# An antibody interface on a Brix domain protein

A leucine sits where a loop bearing lysine and arginine turns into a helix on the probable Brix domain-containing ribosomal biogenesis protein of *Pyrococcus abyssi*. This helix and its neighboring strands and loops form the site considered here for an antibody Fv. All structures and binding effects come from computation, and none has been measured.

Target sequence: MMLITTSHRPTRRTRSFGHDLERVFPNSLYMTRGKKTIQELLMEAYDRGYERLLIINVWKGNPLKMTFIKVHPDDWGYLGYLYLHGVKLQREMGFRGLNPIREDMPLVVTTAKRVGLDHLAFAQVFSELTTGKFVPRGDKSLLSIADKYNTDVLAVIERHPRGIVVNFYRLDVTKERAVGPLINVKIWIMEDGRRWDYKEAFGIKVKPRRKEGEAEEGARKDSH

Starting Fv: VH: QVELVQSGAEVKKPGESLKISCKGSGYSFTDYWIGWVRQAPGKGLEWMGIIYPGDSDTRYSPSFQGQVTISADKSISTAYLQWSSLKASDTAMYYCARLYGELLDAFDIWGQGTLVTVSS VL: DIALTQPASVSGSPGQSITISCTGTSSDVGGYDYVSWYQQHPGKAPKLMIYEVSNRPSGVSNRFSGSKSGNTASLTISGLQAEDEADYYCSSYTSSSTYVVFGGGTKLTVL

Structure prediction before any mutation:
């Protein structure tokens, strides 16, 4: 599914987040960044048959950004970015030592039963970034969706007062609650121009003192 | 039976206030977004805004932000559209519609419409 | 404010098939599978005919079908009947500055 790595000089928390993602993205691998360049990472991802490269960027010890890259020998490119309020690790949710998923099953991306239009839009975007299968939730249970699509792993898009949450379920581990990691998204940006910003969505207004260059909604670019 | 029933037609003068209603029945009113749609005489459909009655989360089209107030009273399963000062250009048919709950992307149930006429 | 582009009118004879287009951008029709179509007879409220690009609600004839390619969605009506004469509107989710945008509408005339 994907090769998962970090920016250079990751913290222990960021490595833990990468390993947690390895346990909820089927047929995926966490790889130590070391001194590898993006081109070297893309070559390794291609040689191992991965469709995506995920880079987790660090700021002040916390994972703050996820960069998704299309893997292709001649037509690779950046797909999109998630900027985070924060994460909650599997061990912080009470789960340790989960095994990676090596079986041929899809990641299903769905939503909580009662969500907004932004969450439905993000569920589709997240499925594109991860090569997951988007399944509309409706009134269906997670178990019934998992049975229909022959999977044990679901990413569930949930409401949050100041963001969009991604929460992971492994129904082979427990049917009663999410195992994590939990990802709280504040901004997402696709290279095709689709975007979302929590300040715009929740009507958070910047007080006007002066207008020049102070509207700070869209995080643009920089990522490596 | 799921339905949305709107208040009756209104004839008003410029500068008057108005509050029209949309009552839902036959379903869990607080679990679905309610939208308001304007149709000027002989014109197309224009989205005005939506409300989630469960927590009063309200979103407006940029064209209508600050021009109207959308609200709901969940205790009586009713959504409202309100003007503080009507203009002649507010003459139109106004529909309320439910956003389809399982899909949250389409208006599956529409009210019968409320005709608002604003003239001197 | 920014409407999806529909032809102002289309016409067809009974029994024919017709197609109504709805063109947007990558921020709406092209970027999301949240396209719907509404039929409106004179003096009546709109009726949902198609949702999620191609799905029909219960009670809608299978003569109505929807599709999408790139930034353009299409409504196709096969076996055209007199009662199909109405105005047709497309709608889409949009991420650009509003949640919902409608097309300008298409008047279908059955000859």
């Amino acid at each position: 599914m994907m090769l998962i790595t970090t920016s250079h000089r990751p913290t222990r928390r960021t490595r833990s987040f990468g390993h947690d993602l390895e346990r909820v993205f089927p047929n995926s691998l966490y790889m130590t960044r070391g001194k590898k360049t993006i081109q070297e990472l893309l070559m390794e991802a291609y040689d191992r048959g991965y469709e995506r490269l995920l880079i987790i960027n660090v700021w002040k010890g916390n994972p703050l950004k996820m960069t998704f890259i299309k893997v292709h020998p001649d037509d690779w490119g950046y797909l999109g970015y998630l900027y985070l309020h924060g994460v909650k690790l599997q061990r912080e949710m009470g789960f340790r030592g989960l095994n990676p998923i090596r079986e041929d099953m899809p990641l299903v991306v769905t939503t909580a039963k009662r969500v907004g239009l932004d969450h439905l839009a993000f569920a589709q975007v997240f499925s594109e970034l991860t090569t997951g299968k988007f399944v509309p939730r409706g009134d269906k249970s997670l178990l019934s969706i998992a049975d229909k699509y022959n999977t044990d792993v679901l990413a569930v898009i949930e409401r949050h007062p100041r963001g969009i949450v991604v929460n992971f379920y492994r129904l082979d581990v427990t049917k009663e609650r999410a195992v994590g990691p939990l990802i709280n998204v504040k901004i997402w940006i696709m290279e095709d121009g689709r975007r979302w910003d929590y300040k715009e969505a929740f009507g958070i207004k910047v007080k006007p003192r002066r207008k020049e260059g102070e509207a700070e909604e869209g995080a643009r670019k920089d990522s490596h | 039976q799921v339905e949305l029933v709107q208040s009756g037609a209104e004839v008003k003068k410029p500068g008057e206030s108005l509050k029209i209603s949309c009552k839902g029945s036959g379903y869990s009113f607080t679990d679905y977004w309610i939208g308001w749609v304007r149709q000027a005489p002989g014109k197309g459909l224009e989205w005005m805004g939506i409300i989630y009655p469960g927590d009063s989360d309200t979103r407006y089209s940029p064209s209508f932000q600050g021009q109207v107030t959308i609200s709901a009273d969940k205790s009586i399963s009713t959504a409202y559209l309100q003007w503080s000062s009507l203009k002649a250009s507010d003459t139109a048919m106004y529909y309320c519609a439910r956003l389809y709950g399982e899909l949250l992307d389409a208006f599956d149930i529409w009210g019968q419409g409320t005709l608002v006429t604003v003239s001197s | 404010d920014i409407a999806l582009t529909q032809p102002a009118s289309v016409s067809g004879s009974p029994g024919q098939s017709i197609t109504i287009s709805c063109t947007g951008t990558s921020s709406d029709v092209g970027g999301y599978d949240y396209v719907s179509w509404y039929q409106q007879h004179p003096g009546k409220a709109p009726k949902l005919m198609i949702y999620e690009v191609s799905n029909r609600p219960s009670g809608v004839s299978n003569r109505f079908s929807g599709s999408k390619s790139g930034n353009t969605a299409s409504l196709t009506i096969s076996g055209l009947q007199a009662e199909d004469e109405a105005d047709y509107y497309c709608s889409s989710y949009t991420s650009s500055s509003t949640y919902v945008v409608f097309g300008g509408g298409t008047k279908l005339t059955v000859l």

Antibody residues are marked HC (heavy chain) or LC (light chain) and numbered sequentially along each chain; unmarked residues belong to the target. Each variant is built on, and compared with, the working design, the best found up to that point. The starting Fv has no reliably predicted pose.

## The heavy-chain loops

The first variant carries HC R59->K, and predicted binding is unchanged and still poor. Exchanging one positive side chain for another in CDR-H2 leaves the Fv without a dependable placement, so the starting design stays.

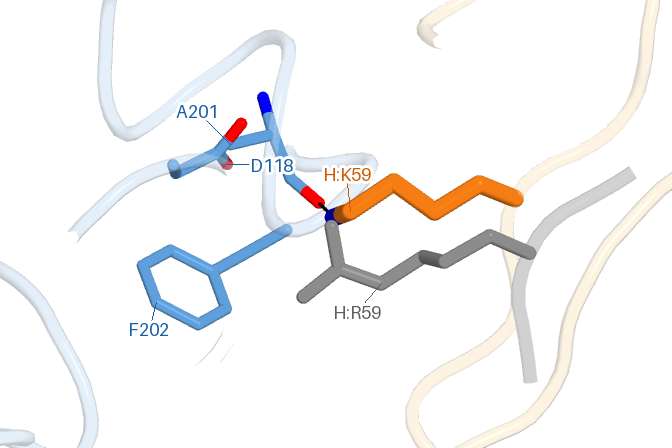
HC R59->K, with the old side chain in gray, the new one in orange, and target residues D118, A201 and F202 in blue. Each close-up shows one of several predicted models, with close polar atoms joined by dashes; the description keeps to bonds found in a majority of the models.

Combining HC I50->Y with HC Y100->S gives a large predicted gain, and this becomes the working design. A defined pose emerges, in which HC Y50 lies against L117 and hydrogen-bonds to its backbone. HC S100 makes no lasting contact, though removing a bulky ring may let CDR-H3 settle. Either mutation, or both, could be responsible.

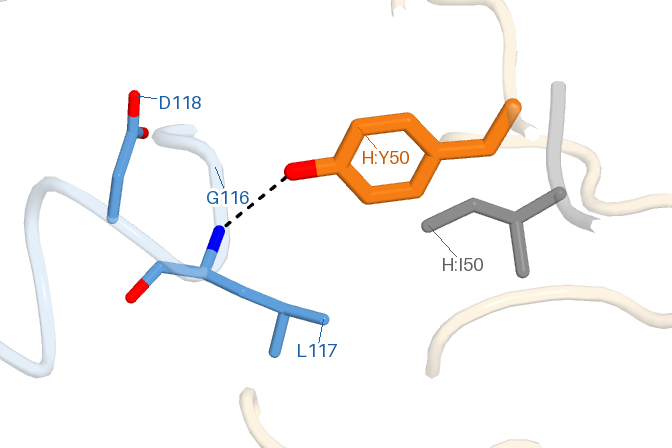
HC I50->Y beside G116, L117 and D118.

With HC E102->L, LC S26->R and LC D33->N, predicted binding is greatly reduced, and the variant is discarded. Beforehand, HC E102 lies near the like-charged D139, LC S26 grazes D192 and R194, and the LC D33 backbone bonds to Q124. Removing the repulsion might seem helpful, yet no reliable pose remains to show which mutation does the damage.

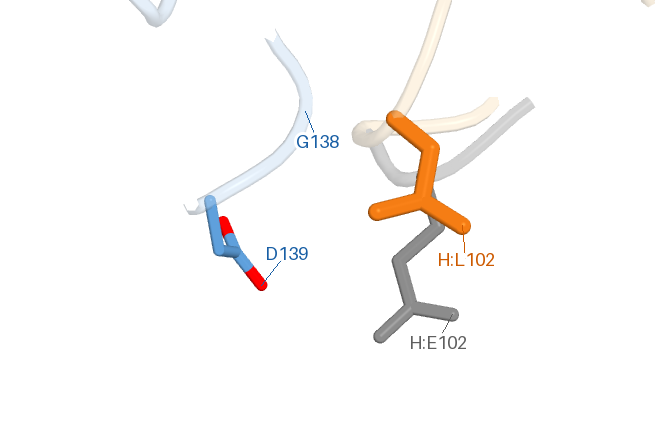
HC E102->L with G138 and D139.

## The light-chain rim and the central helix

HC L99->H, LC S26->R and LC E52->Q together leave predicted binding essentially unchanged and are not kept. LC R26 forms a salt bridge with D192 but approaches the positive R194, so attraction and repulsion may cancel. HC H99 touches L117 more lightly than the leucine does, and LC position 52 has no persistent contact in either form.

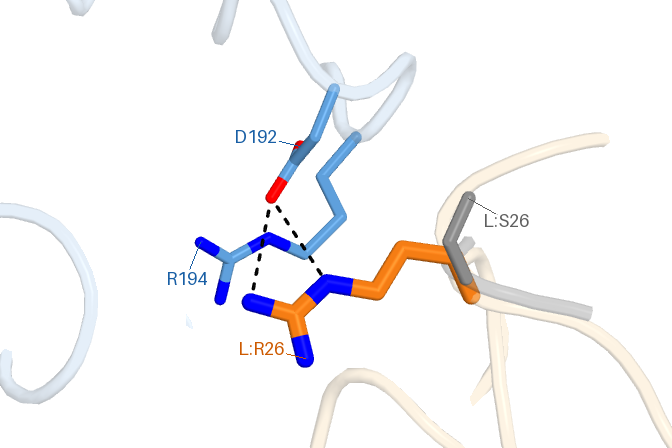
LC S26->R with D192 and R194.

A variant pairing HC Y50->I with LC Y32->W is predicted to bind far more weakly and is dropped. The reversion removes the ring and hydroxyl that engage L117, while tryptophan may be too large for the place LC Y32 occupies against A121 and R194. The pose becomes uncertain, and the two effects cannot be separated.

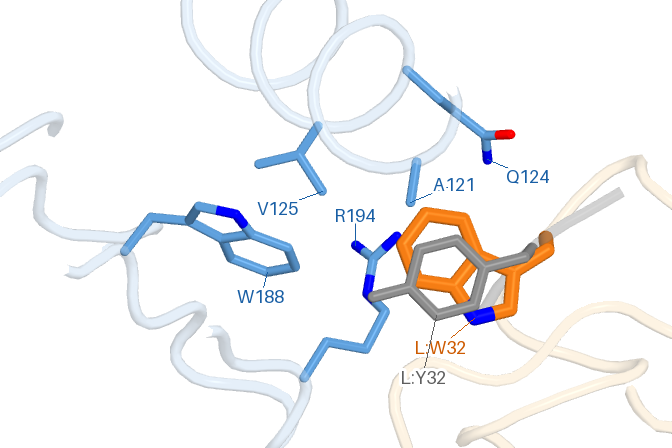
LC Y32->W among A121, Q124, V125, W188 and R194.

HC Y50->I with LC Y34->W also produces a large predicted loss, so the working design stands. LC Y34 rests on L120 and bonds to its backbone, a geometry that an indole is unlikely to reproduce. Again no trustworthy pose results, and the accompanying reversion prevents blaming tryptophan alone.

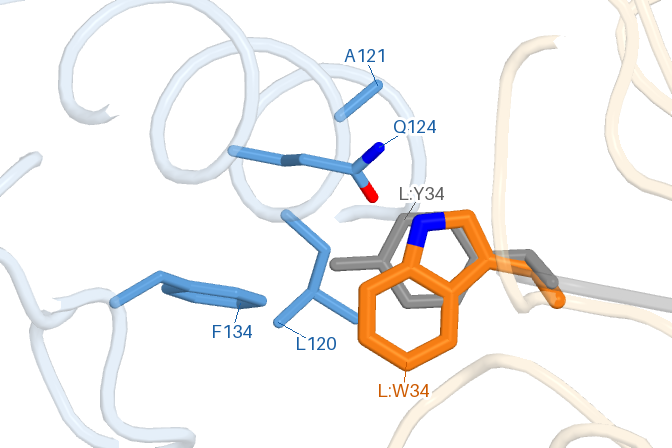
LC Y34->W near L120, A121, Q124 and F134.

## CDR-H3 and the target loops

HC L99->H with HC L104->T is computed to be favorable, and both are carried forward. HC L104 lies against L120 and G138, whereas the smaller, polar threonine hydrogen-bonds to the V115 backbone. Histidine again loosens the contact with L117. The new bond is a plausible source of the gain, since loops often expose backbone partners, but threonine is not tested alone.

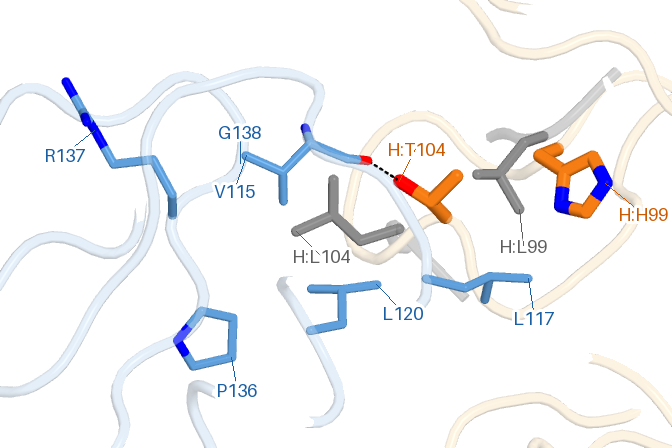
HC L104->T and HC L99->H with V115, L117, L120 and G138.

After HC L103->I and HC D105->P, predicted binding is improved, and the pair joins the working design. HC position 103 gives up its packing against L120 and only brushes G138, while proline, like the aspartate before it, makes scant contact. The gains appear nearby: HC H99 settles on L117, and HC E102 meets K113 and bonds to the R114 backbone. The branched isoleucine and rigid proline may therefore act by shaping the loop.

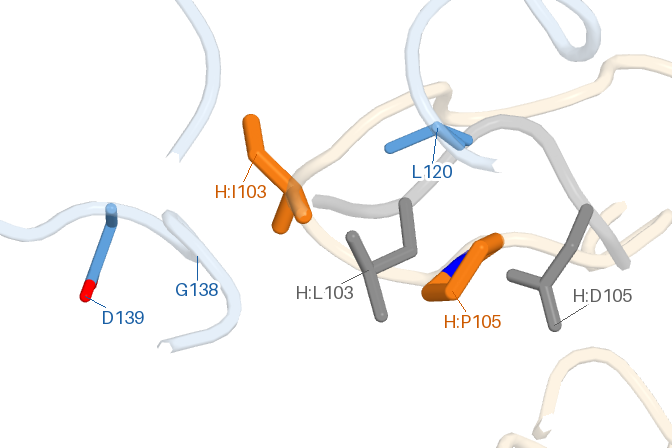
HC L103->I and HC D105->P near L120, G138 and D139, with the old binder superimposed on the new pose.

HC E102->Q with HC I103->V brings a predicted loss and is set aside. The glutamate lies against K113, R137 and G138 and hydrogen-bonds to the backbone of R114 and V115. Of these partners, glutamine keeps only G138, and valine remains as marginal as isoleucine. The weaker hold on the K113–V115 loop is the likelier cause.

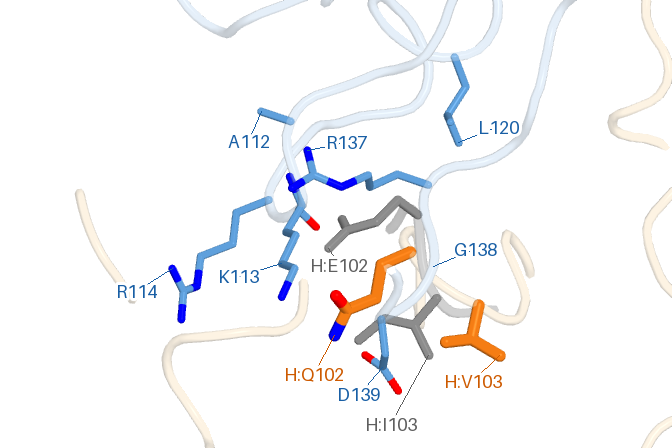
HC E102->Q and HC I103->V with K113, R114, G138 and D139.

On its own, HC E102->P is computed to be unfavorable, so glutamate stays. Proline contacts K113 and V115 and makes a main-chain bond with G138, but its side chain cannot accept hydrogen bonds from the R114 and V115 backbone. LC Y93 and LC Y99 also lose packing against D118, suggesting that the disturbance spreads across the interface.

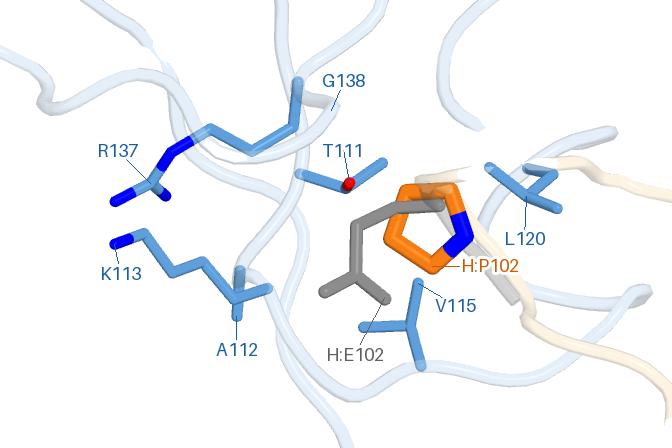
HC E102->P among K113, V115, R137 and G138.

Predicted binding is about the same with HC G54->D, HC E102->Q and LC S26->R, and none is adopted. HC D54 adds a salt bridge to R114 where glycine has no stable contact, and LC R26 pairs with E128 and D192, though still close to R194. HC Q102 bonds to the backbone of K113 and G138 instead of R114 and V115. The new charge pairs may offset the cost of losing glutamate.

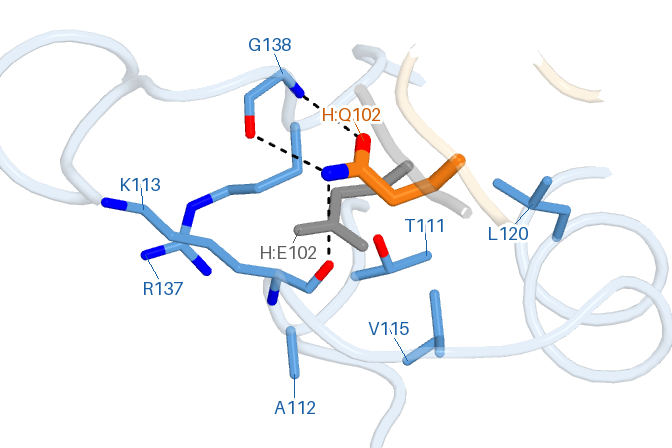
HC E102->Q with K113, V115, L120, R137 and G138.

## The light-chain edge and CDR-H3

The variant with LC S27->K, LC D33->N and LC S97->N is predicted to bind more tightly and becomes the working design. Lysine lies against G193 and LC N97 against E200, where both serines scarcely reach the target. LC N33 preserves the main-chain bond to Q124, and LC G31 regains its own. Longer side chains and a less negative light chain may suit an edge bearing D192 and E200, although no mutation is isolated.

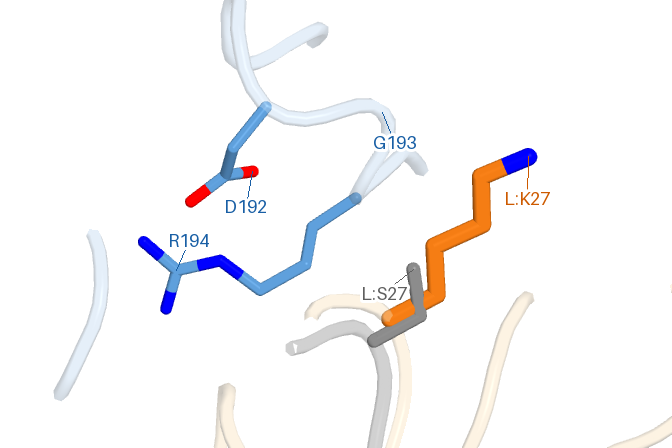
LC S27->K beside D192, G193 and R194.

Tested alone, LC S26->R leaves predicted binding effectively unchanged, and serine is retained. Arginine turns a glancing contact into a salt bridge with D192, but again sits near R194. A charge pair on a surface of mixed charge appears to offer little net benefit.

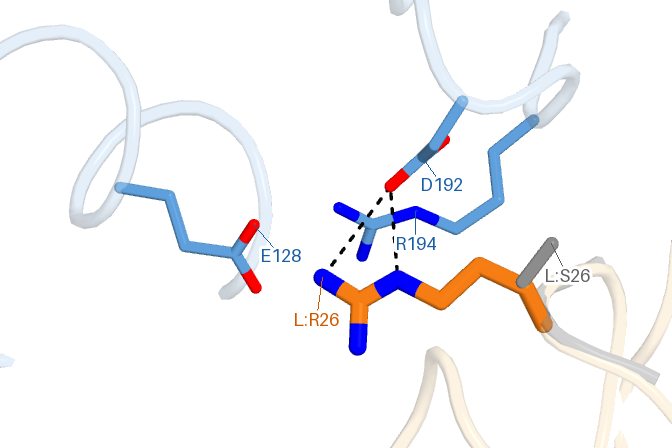
LC S26->R with E128, D192 and R194.

Predicted binding is reduced by HC E102->Q, LC N97->S and LC Y99->F, which are not carried forward. Glutamine again lacks the bonds to R114 and V115. Phenylalanine, having no hydroxyl, loses the hydrogen bond to D118 and shifts onto L117, from which HC Y50 disengages. Serine still contacts E200, so the other two mutations look more costly.

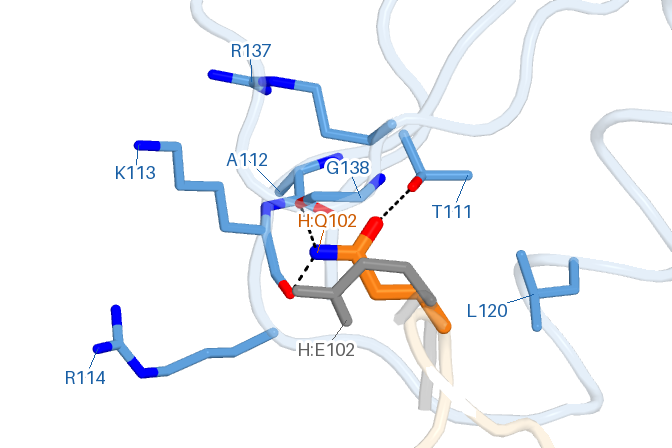
HC E102->Q among T111, K113, L120, R137 and G138.

HC E102->Q and LC Y99->F, with LC N97 left in place, also give a predicted loss and are rejected. Here phenylalanine keeps the tyrosine's packing against D118 and A201, yet the hydrogen bond to D118 is absent, as are those from HC position 102 to R114 and V115. Similar shape apparently cannot replace the polar groups, though the share of each mutation is unknown.

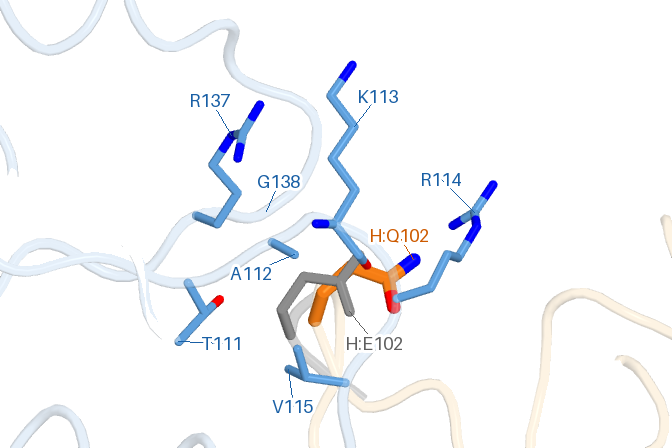
HC E102->Q with K113, R114, V115 and G138.

## Around the central helix

HC Y50->L with HC D57->V yields a slight predicted gain and is adopted. Valine trades a salt bridge with R159 for hydrophobic contact with F202. Leucine relinquishes the tyrosine's hold on L117, while LC Y34 picks up L117 and LC Y93 bonds to D118. Tyrosine at HC position 50 thus seems dispensable in this background, perhaps because the light chain compensates.

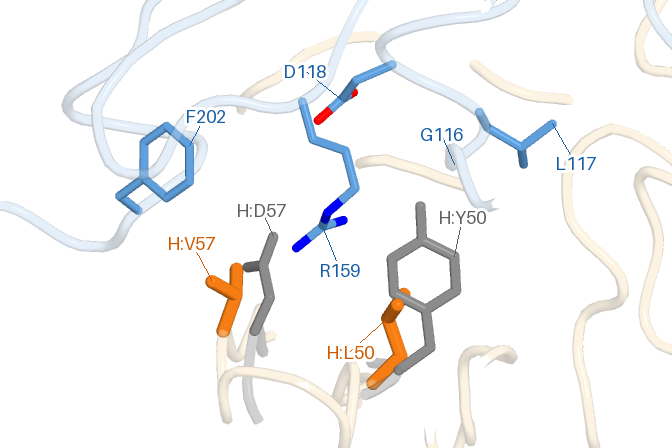
HC D57->V and HC Y50->L with L117, D118, R159 and F202.

The single mutation HC P105->V is computed to be strongly unfavorable, and proline is kept. Both side chains rest on L120, so local contact does not explain the result. Elsewhere, despite some new contacts, HC E102 loses its bond to V115, HC D31 its salt bridge with R114, and HC V57 its contact with F202. Proline's constrained backbone probably helps to position CDR-H3.

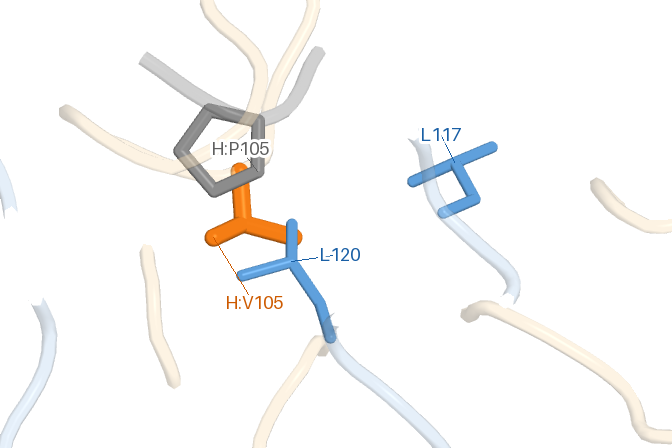
HC P105->V beside L117 and L120.

A large predicted loss follows HC E102->Y, HC P105->Y and LC S95->Q, and the variant is discarded. Bulky rings replace both the backbone-binding glutamate and the proline on L120, and no credible pose survives. LC S95 only skims R195 beforehand, which makes the CDR-H3 mutations the more probable cause.

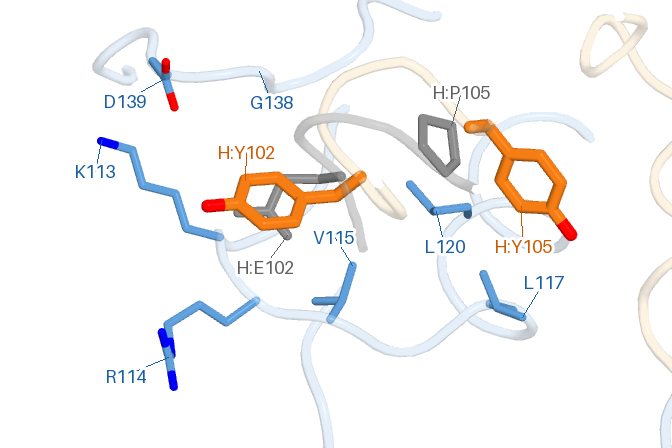
HC E102->Y and HC P105->Y with K113, R114, V115, L120 and G138.

## The interface as a whole

The best design is the one that adds HC L50 and HC V57, and it is predicted to bind far more tightly than the starting Fv, in a well-defined pose. It also carries HC H99, HC S100, HC I103, HC T104, HC P105, LC K27, LC N33 and LC N97.

Final Fv: VH: QVELVQSGAEVKKPGESLKISCKGSGYSFTDYWIGWVRQAPGKGLEWMGLIYPGDSVTRYSPSFQGQVTISADKSISTAYLQWSSLKASDTAMYYCARHSGEITPAFDIWGQGTLVTVSS VL: DIALTQPASVSGSPGQSITISCTGTSKDVGGYNYVSWYQQHPGKAPKLMIYEVSNRPSGVSNRFSGSKSGNTASLTISGLQAEDEADYYCSSYTSSNTYVVFGGGTKLTVL

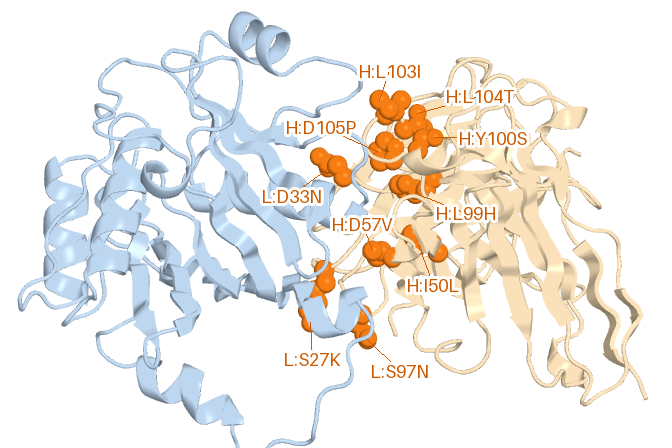
The final complex, with the target in pale blue, the binder in pale orange, and side chains that differ from the start as orange spheres.

The predictions favor a binder that covers the L117–A121 stretch of helix with tyrosines at LC positions 32, 34, 93 and 99, the last two also hydrogen-bonding to D118 and the L117 backbone, respectively. In CDR-H3 they favor glutamate at HC 102 to engage the R114 and V115 backbone, and proline at HC 105, the two preferences supported by single mutations. Small polar residues at HC 100 and HC 104 belong to favorable combinations.

Around this core, the modelled interface pairs HC D31 with R114, HC D55 with R159 and HC R59 with D118. HC W33 and HC Y52 lay rings against R159, the hydrophobic HC V57 meets F202, and the polar LC S96 and LC N97 engage E200.

The predictions argue against replacing HC E102, even with glutamine, or exchanging HC P105. Less firmly, because these mutations never occur alone, they disfavor tryptophan at LC 32 or LC 34 and phenylalanine at LC 99. Arginine at LC 26 offers no predicted benefit, despite its salt bridge.